# Shaping a minibinder for the repressor AllR

A methionine near the end of the target chain stands out in this site, offering both a greasy side chain and a backbone open to hydrogen bonding. It belongs to AllR, an HTH-type transcriptional repressor from Enterobacterales.

Target sequence: MHFVSAPFFAVNIYRSLMLGLALAPPHATGRFYDPQYGRFRIQVMNMSEADIQHGSVKVKESSPTERAFEALEMLSRRPNFTVSDVMVELDLPKTSAHRLVNNLEAFGYLENGIESGKYQAGQRLLELALGVLSSSIYQSPVHSLLMELARKTDETCSLGIIKGADVIYVDSAKSKSPLTLYFERGHKAPLHCTSSGRIFLANMPDKLLEAYLLSGPWEQVTPNTIIDPDHLKREVIKTRETGYAINDSEFVVGVVGAAVPVFDNEQNVIACLSLSAPHVRKNLNDMVNLITLLQATSDKITRVMFGA

Starting 72-residue minibinder: MDRRWEALFALLRIVIDALERRRRRRGDDRDRRRRFEEFLERFFRRPGPGWWPFIVFWLIDFLDDDRDRRRW

Co-folded model of the target and the binder:
């Protein structure tokens, strides 16, 4: 397993330590998890010759719809194609192949690549494929563990990463209870006032922590928000000692939170597992009593990601 | 389940290859492209369904940067 913890601990103050593979602006990721952006769908199927029936018994000619999908499916086998490739593979006259490709390009499913006349996946097709990939998160064994935790606690749980000076929630599971607090995938939260943020602050190198503390004081999001750097530092030190973080209304009034780190196989923190509950259902002691369950779930997440 | 995940990783590779080709047309951000390629090599050497939320997050994050420069 490759070491990924350094990219996940980047903060804006240390630009060379921003999230590893991208220097993307912090605000951009939340929009893709918005239901508006996730409504495109493709089914990616195993496309054996048996699944694509070539009629030896002529029932009917290929419809324009069938030909459109057949043309797009050529991209599953090659990065680009020409109109001539369409003519040969779909057995179409030149004018028909040109019309088909032009229509698919006009709809945004194909586009010209660097070389004119070589067509590749267009913007709309890529958005549809990404929607399919995103919807498959619900089938992930990590998501199944979040659902199990949400059922056992009857509260919303989330998996977050650090990006810049924010926590970004990459997956969540909600309970069936009323008054459920749900953070959608891509939702951002500040480091200073969340239990997840406290976990990341507690597990970052001292140099990065001190740089973050110098960026204070921070926004007061609720009356309970810790905005004083010396106060936040004391809470971060406590979190280092206990290995978990508790949040009492610091981010959302009337909401208590608990968080534990998720480790890779080398004991680096790669994510944070958190639980959020309204205070009317769970007080701080209730949340502390759930820490062992959170830690057990975190260990299962590590095993699913890095084990066997 | 293994067959379903095999199909999803195949789709992921197709999307990644298409995105890589679009970035090469621009030519401007070699460091980001290199880091993206290194990230993909790490995931494809040890991919499993447990990594899926992180993989999807990184793709969306990469596409947001692409969208900021032009409509993708």
């Amino acid at each position: 397993m490759h070491f990924v913890s350094a990219p996940f601990f980047a903060v804006n103050i240390y630009r060379s330590l921003m999230l590893g593979l991208a220097l993307a602006p912090p605000h951009a990721t939340g929009r893709f998890y918005d239901p508006q952006y996730g409504r495109f769908r493709i089914q990616v199927m195993n496309m054996s010759e048996a699944d694509i029936q070539h009629g030896s018994v002529k029932v009917k000619e290929s419809s324009p719809t069938e030909r459109a999908f057949e043309a797009l499916e050529m991209l599953s086998r090659r990065p680009n194609f020409t109109v001539s490739d369409v003519m040969v593979e779909l057995d179409l006259p030149k004018t028909s192949a040109h019309r088909l490709v032009n229509n698919l390009e006009a709809f945004g499913y194909l586009e010209n690549g660097i070389e004119s006349g070589k067509y590749q996946a267009g913007q709309r097709l890529l958005e549809l494929a990404l929607g399919v990939l995103s919807s498959s998160i619900y089938q992930s064994p990590v998501h199944s563990l979040l659902m199990e935790l949400a059922r056992k606690t009857d509260e919303t749980c989330s998996l977050g990463i650090i990006k810049g000076a924010d926590v970004i929630y990459v997956d969540s599971a909600k309970s069936k209870s009323p008054l459920t607090l749900y953070f959608e995938r891509g939702h951002k939260a500040p480091l200073h006032c969340t239990s997840s943020g406290r976990i990341f602050l507690a597990n970052m190198p001292d140099k990065l922590l001190e740089a973050y503390l110098l960026s204070g004081p921070w926004e007061q999001v609720t009356p309970n928000t810790i905005i004083d750097p010396d106060h936040l530092k004391r809470e971060v030190i406590k979190t280092r000692e206990t290995g978990y973080a508790i949040n009492d209304s610091e981010f959302v009034v009337g909401v208590v939170g608990a968080a534990v780190p998720v480790f890779d196989n080398e004991q680096n923190v790669i994510a944070c597992l958190s639980l959020s509950a309204p205070h009317v259902r769970k007080n701080l002691n209730d949340m502390v009593n759930l820490i062992t369950l959170l830690q057990a779930t975190s260990d299962k997440i590590t095993r699913v990601m890095f084990g066997a | 389940m293994d067959r379903r995940w095999e199909a999803l990783f195949a789709l992921l590779r197709i999307v990644i290859d298409a995105l890589e080709r679009r970035r090469r047309r621009r030519g401007d951000d070699r460091d980001r492209r290199r880091r993206f390629e290194e990230f993909l090599e790490r995931f494809f050497r040890r991919p499993g369904p447990g990594w899926w939320p992180f993989i999807v997050f990184w793709l969306i994050d990469f596409l947001d940067d692409d969208r900021d420069r032009r409509r993708w």

The binder meets AllR mainly through its first and third helices. Each step tests mutations against the reference, the best design so far. All structures and binding changes here are computed, and none has been checked by experiment.

## Step 1: F57I

Is the F57I variant predicted to bind AllR more tightly than the reference?

Result: No; predicted binding is weaker. Phe57, in binder helix 3, rests against the target's strand residues Ile161, Ile168 and Val170. With isoleucine, the binder cannot be placed reliably. A shorter, branched side chain probably covers this hydrophobic patch less well than a flat ring. Phe57 stays.

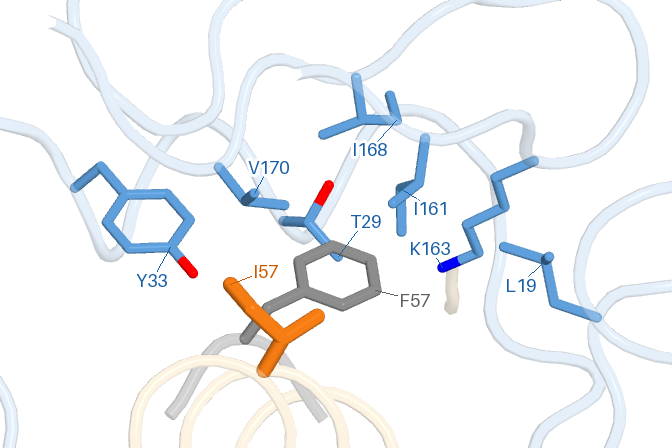
F57I overlaid on the earlier pose, with the old side chain gray, the new one orange, and target residues including Ile161, Ile168 and Val170 blue. In every panel, a dashed line is a polar contact in that particular model; the discussion ignores those that don't recur across predictions.

## Step 2: L63Y

Is the binder expected to bind better with L63Y?

Result: Yes, better, and this variant becomes the reference. Leu63 in helix 3 touches target Leu130, whereas tyrosine finds no consistent partner. The binder shifts, bringing its Trp58 against target Ile161, so the benefit may be indirect.

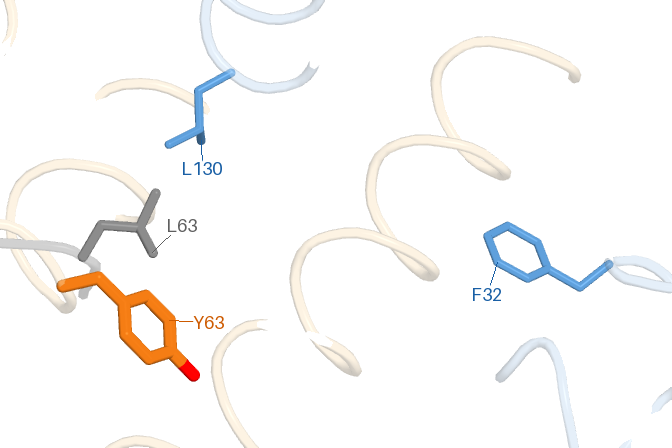
L63Y beside target Phe32 and Leu130.

## Step 3: F9M/F57Y

Would F9M/F57Y be predicted to mature affinity?

Result: No, it erodes predicted affinity and is dropped. Phe9 in helix 1 has no regular target contact, while binder Phe57 covers the hydrophobic strand patch. The variant has no dependable binding position. Burying a tyrosine hydroxyl there may be costly, though F9M could also contribute.

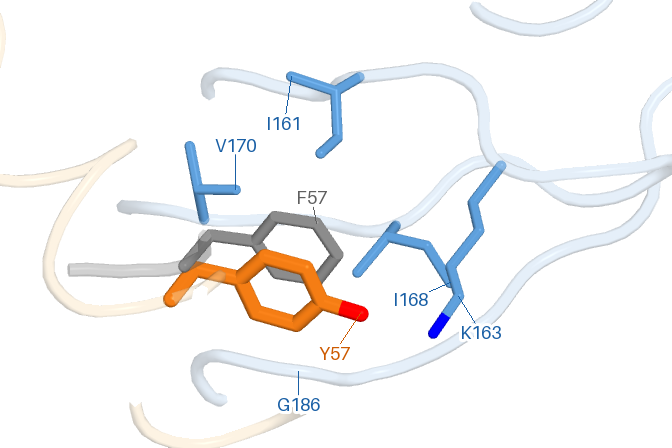
F57Y among target Ile161, Lys163, Ile168 and Val170.

## Step 4: F39A/R67Q

Is F39A/R67Q modelled as a tighter or a looser binder than the reference?

Result: Looser, so the reference stands. Position 39 in helix 2 has no lasting target contact before or after, and position 67 in helix 3 only grazes target Gln123 either way. The pose moves, but these contacts do not explain the loss. Phe39 may support the binder's own fold.

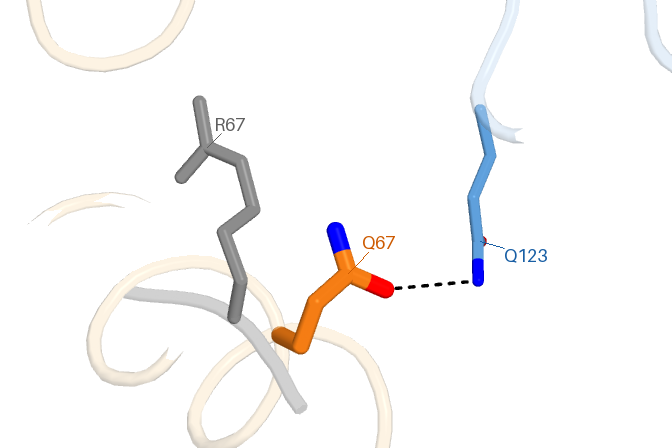
R67Q beside target Gln123.

## Step 5: M1F/R46L

Should M1F/R46L count as a predicted gain-of-binding variant?

Result: No, it is predicted to lose binding and is set aside. Met1 and Arg46 lie in binder loops without consistent target partners, yet making both more hydrophobic leaves the binder's placement uncertain. The contacts offer no explanation.

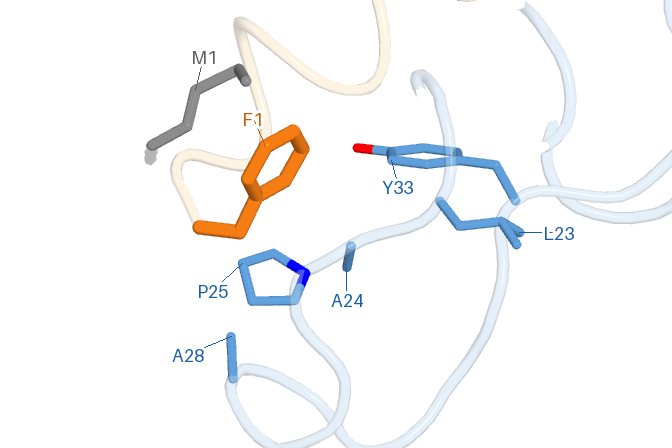
M1F with target Leu23, Ala24, Pro25 and Tyr33.

## Step 6: G50A

True or false: G50A is expected to favor binding.

Result: True, and Ala50 joins the reference. Gly50, near the start of helix 3, only brushes the target. Alanine settles against target Pro141, Val304 and Met305, although binder Val15 leaves target Leu130 as the pose adjusts. The added methyl plausibly fills a small hollow and may also steady the helix.

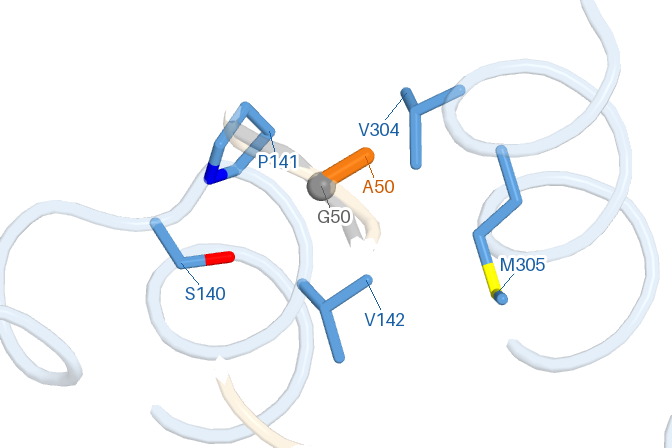
G50A among target Pro141, Val142, Val304 and Met305.

## Step 7: R21Q/W51H

Does R21Q/W51H bind more tightly than the reference in the prediction?

Result: Yes, it is computed to bind more tightly, and both mutations are kept. In helix 1, Gln21 retains arginine's contact with target Pro79, adds a hydrogen bond to its backbone and reaches target Gln120. In helix 3, His51 preserves tryptophan's packing and backbone hydrogen bond with target Met305 but gives up Phe306.

The shifted binder gains contacts from its Val15, Arg22 and Phe44 to target Leu130, Gln123 and Met305, respectively. Its Leu59 leaves target Leu130, and its Tyr63 loses a recently acquired hydrogen bond to target Glu127. Gln21's new bond may help, but neither mutation is tested alone.

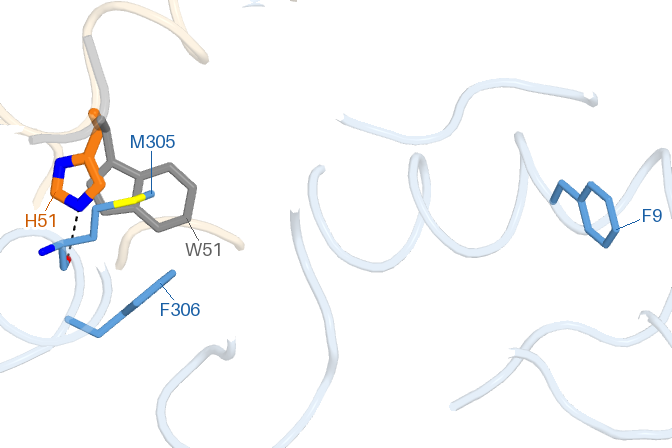
W51H near target Phe9, Met305 and Phe306.

## Step 8: F9W/F39R

Is predicted binding better with F9W/F39R?

Result: No, worse, and the pair is discarded. Neither binder phenylalanine holds the target steadily. Trp9 reaches target Leu21, while Arg39 finds no partner. Amid some new packing elsewhere, binder Val15 trades target Leu130 and Leu133 for Leu126, and binder Arg25 loses its salt bridge to target Glu111. Together with steps 3 and 4, this suggests that one or both phenylalanines help shape the binder.

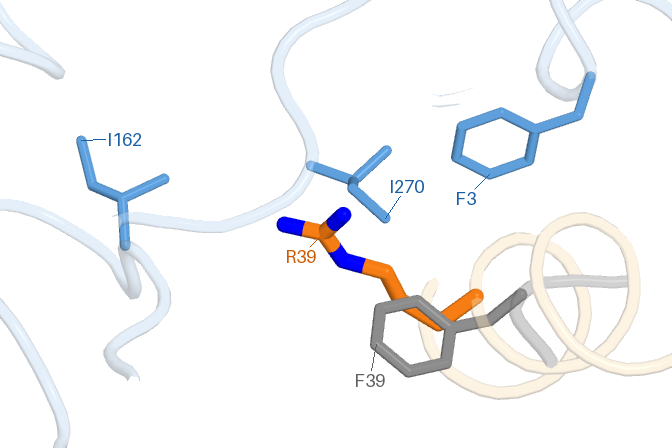
F39R near target Phe3, Ile162 and Ile270, with the old binder overlaid on the new pose.

## Step 9: R42W/R45V

Would R42W/R45V be expected to mature affinity?

Result: No, predicted affinity stays about flat, so the arginines remain. Neither engages the target consistently. Trp42 in helix 2 meets target Met18 and Leu21, and Val45 in the following loop meets target Leu21, Ala22 and Leu23. Hydrogen bonds also form elsewhere, but binder Arg22 and Phe44 let go of target Gln123 and Met305. Gains and losses may cancel.

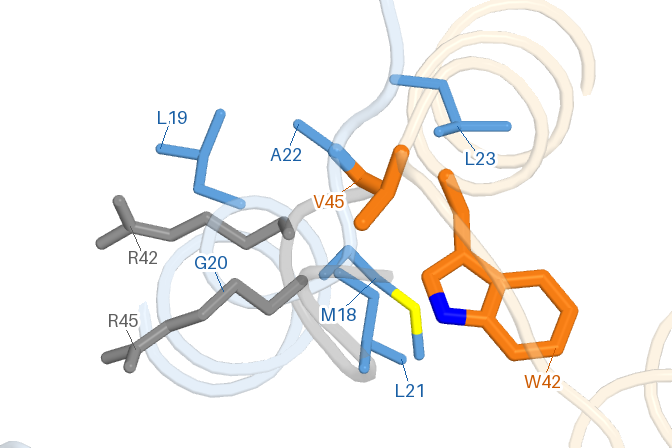
R42W/R45V beside target Met18 through Leu23, with the old binder overlaid on the new pose.

## Step 10: L59E

Is L59E predicted to make a tighter or a looser binder?

Result: Far looser, so Leu59 stays. This helix 3 leucine only skims target Leu130 and Leu133, yet with glutamate no convincing complex emerges. A charge beside these leucines would probably lose water without gaining a partner.

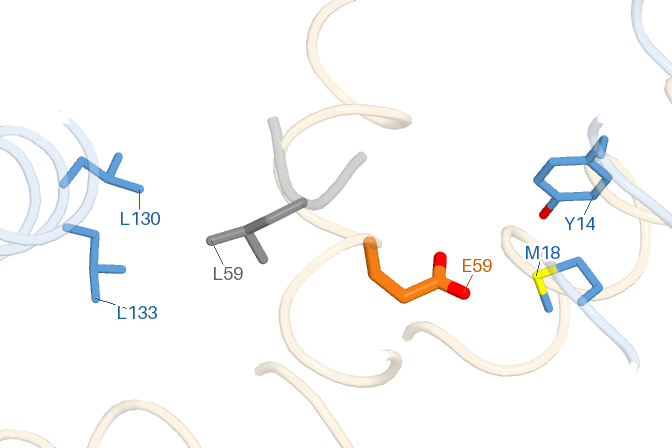
L59E overlaid on the earlier pose, near target Tyr14, Met18, Leu130 and Leu133.

## Step 11: A50K/F54Y

Should A50K/F54Y be expected to gain binding?

Result: No, predicted binding falls sharply, and neither mutation is kept. Binder Ala50 fits against target Pro141, Val304 and Met305. One helical turn along, Phe54 nestles among target Leu159, Ile161, Val170, Ala271 and Met305. The variant cannot be positioned with confidence. A long charged lysine and an added hydroxyl both seem ill suited to these nonpolar spaces, though their effects cannot be separated.

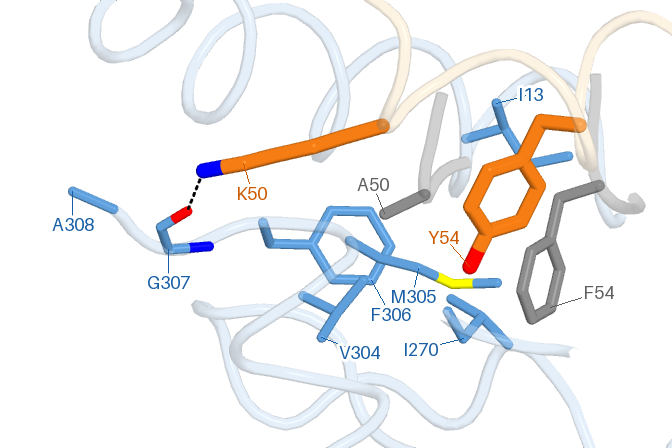
A50K/F54Y with target Ile270, Val304, Met305 and Phe306.

## Step 12: E37A

True or false: E37A would favor predicted binding.

Result: False; predicted binding is essentially unaffected, and Glu37 stays. Neither side chain at this helix 2 position engages AllR steadily. Binder Leu59 regains target Leu130 as the pose shifts, without evident benefit.

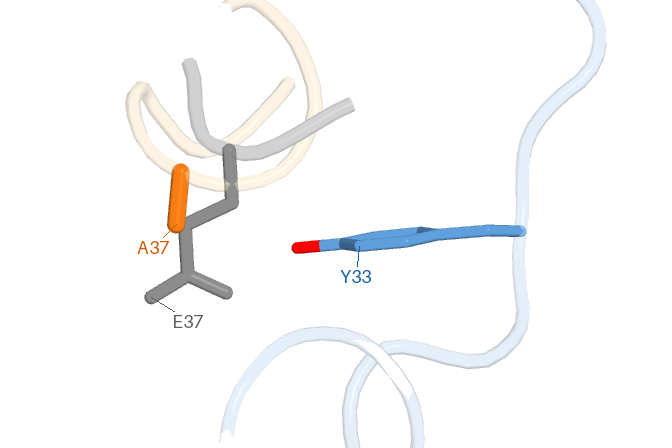
E37A and target Tyr33, with the old binder overlaid on the new pose.

## Step 13: D17H/G48N

Is D17H/G48N computed to bind more tightly than the reference?

Result: Yes, more tightly, and both mutations carry forward. Neither original residue has a regular target partner. His17 in helix 1 hydrogen-bonds to the backbone of target Leu75 and Arg78 and lies along Ser76 through Pro79. Asn48, in a binder loop, bonds to the backbone of target Val304 and Met305.

Binder Arg13 and Ile14 also gain packing, while its Arg25 and Phe44 lose their target contacts. Satisfying exposed backbone groups may explain the gain, with either mutation or both responsible.

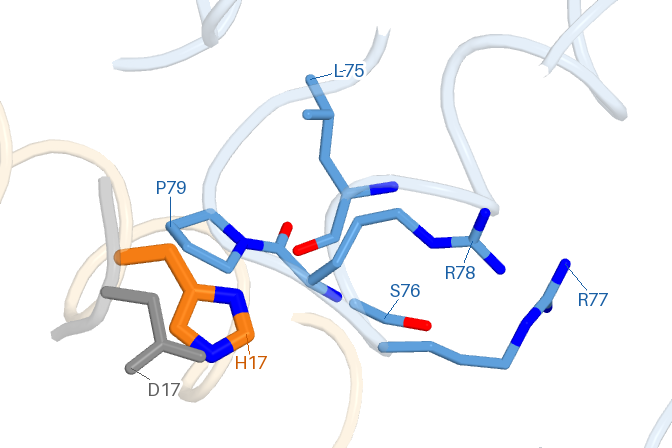
D17H alongside target Leu75 through Pro79.

## Step 14: R25Q/I60R

Does the modelled binder bind better with R25Q/I60R?

Result: Yes, better in the prediction, making this the reference. Arg25 in helix 1 has no steady partner by now, whereas Gln25 lies against target Gly113 and Ile114 and hydrogen-bonds to Gln120. Ile60 in helix 3 scarcely reaches target Leu130 and Ser134, whereas Arg60 leans on Leu130 and forms a salt bridge with target Glu127.

Arginine seems suited to this border between nonpolar and acidic surface, but its share of the gain is unknown. Binder Arg13 and Trp52 also gain hydrogen bonds to the target backbone.

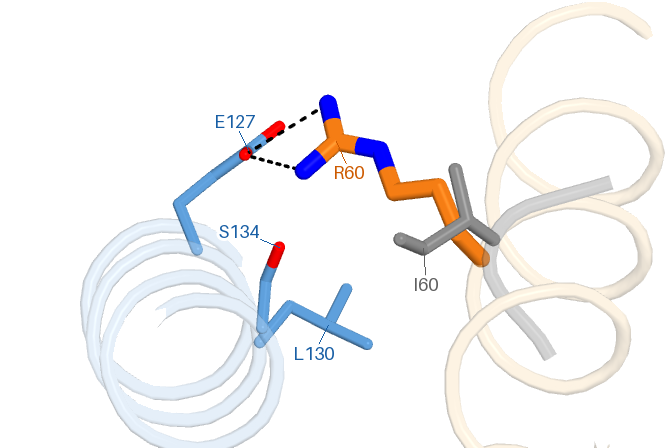
I60R with target Glu127, Leu130 and Ser134.

## What does AllR want from a binder?

The best design is that of step 14, carrying D17H/R21Q/R25Q/G48N/G50A/W51H/I60R/L63Y. It is predicted to bind far better than the start, with a confidently modelled interface.

Final sequence: MDRRWEALFALLRIVIHALEQRRRQRGDDRDRRRRFEEFLERFFRRPNPAHWPFIVFWLRDFYDDDRDRRRW

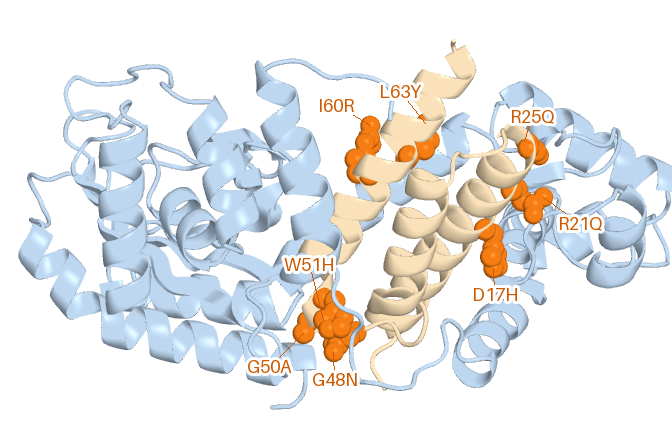
The final complex, with the target pale blue, the binder pale orange and side chains that differ from the start as orange spheres.

The predictions favor a hydrophobic center. Binder Phe54 and Phe57 cover the target strands around Ile161 and Val170, and a small alanine at binder position 50 fits beside target Met305. Binder Leu8, Leu11, Val15, Trp52, Val56 and Leu59 line the target's helical surface from Leu126 to Ile137.

Around this center they favor polar side chains with partners. Binder His17 and His51 bond to target backbone, and Gln25 to target Gln120. Binder Arg60 and Tyr63 meet target Glu127, while Asp61 pairs with target Lys163. The hydrogen bonds of binder Gln21 and Asn48 are less certain, since they do not persist in the final model.

The predictions argue against a negative charge at binder position 59 and isoleucine at 57. From paired mutations, they also caution against lysine at 50, tyrosine at 54 or 57, and replacing Phe9 or Phe39. Extra hydrophobic contact around target Leu21 brings no predicted gain in the variants that make it.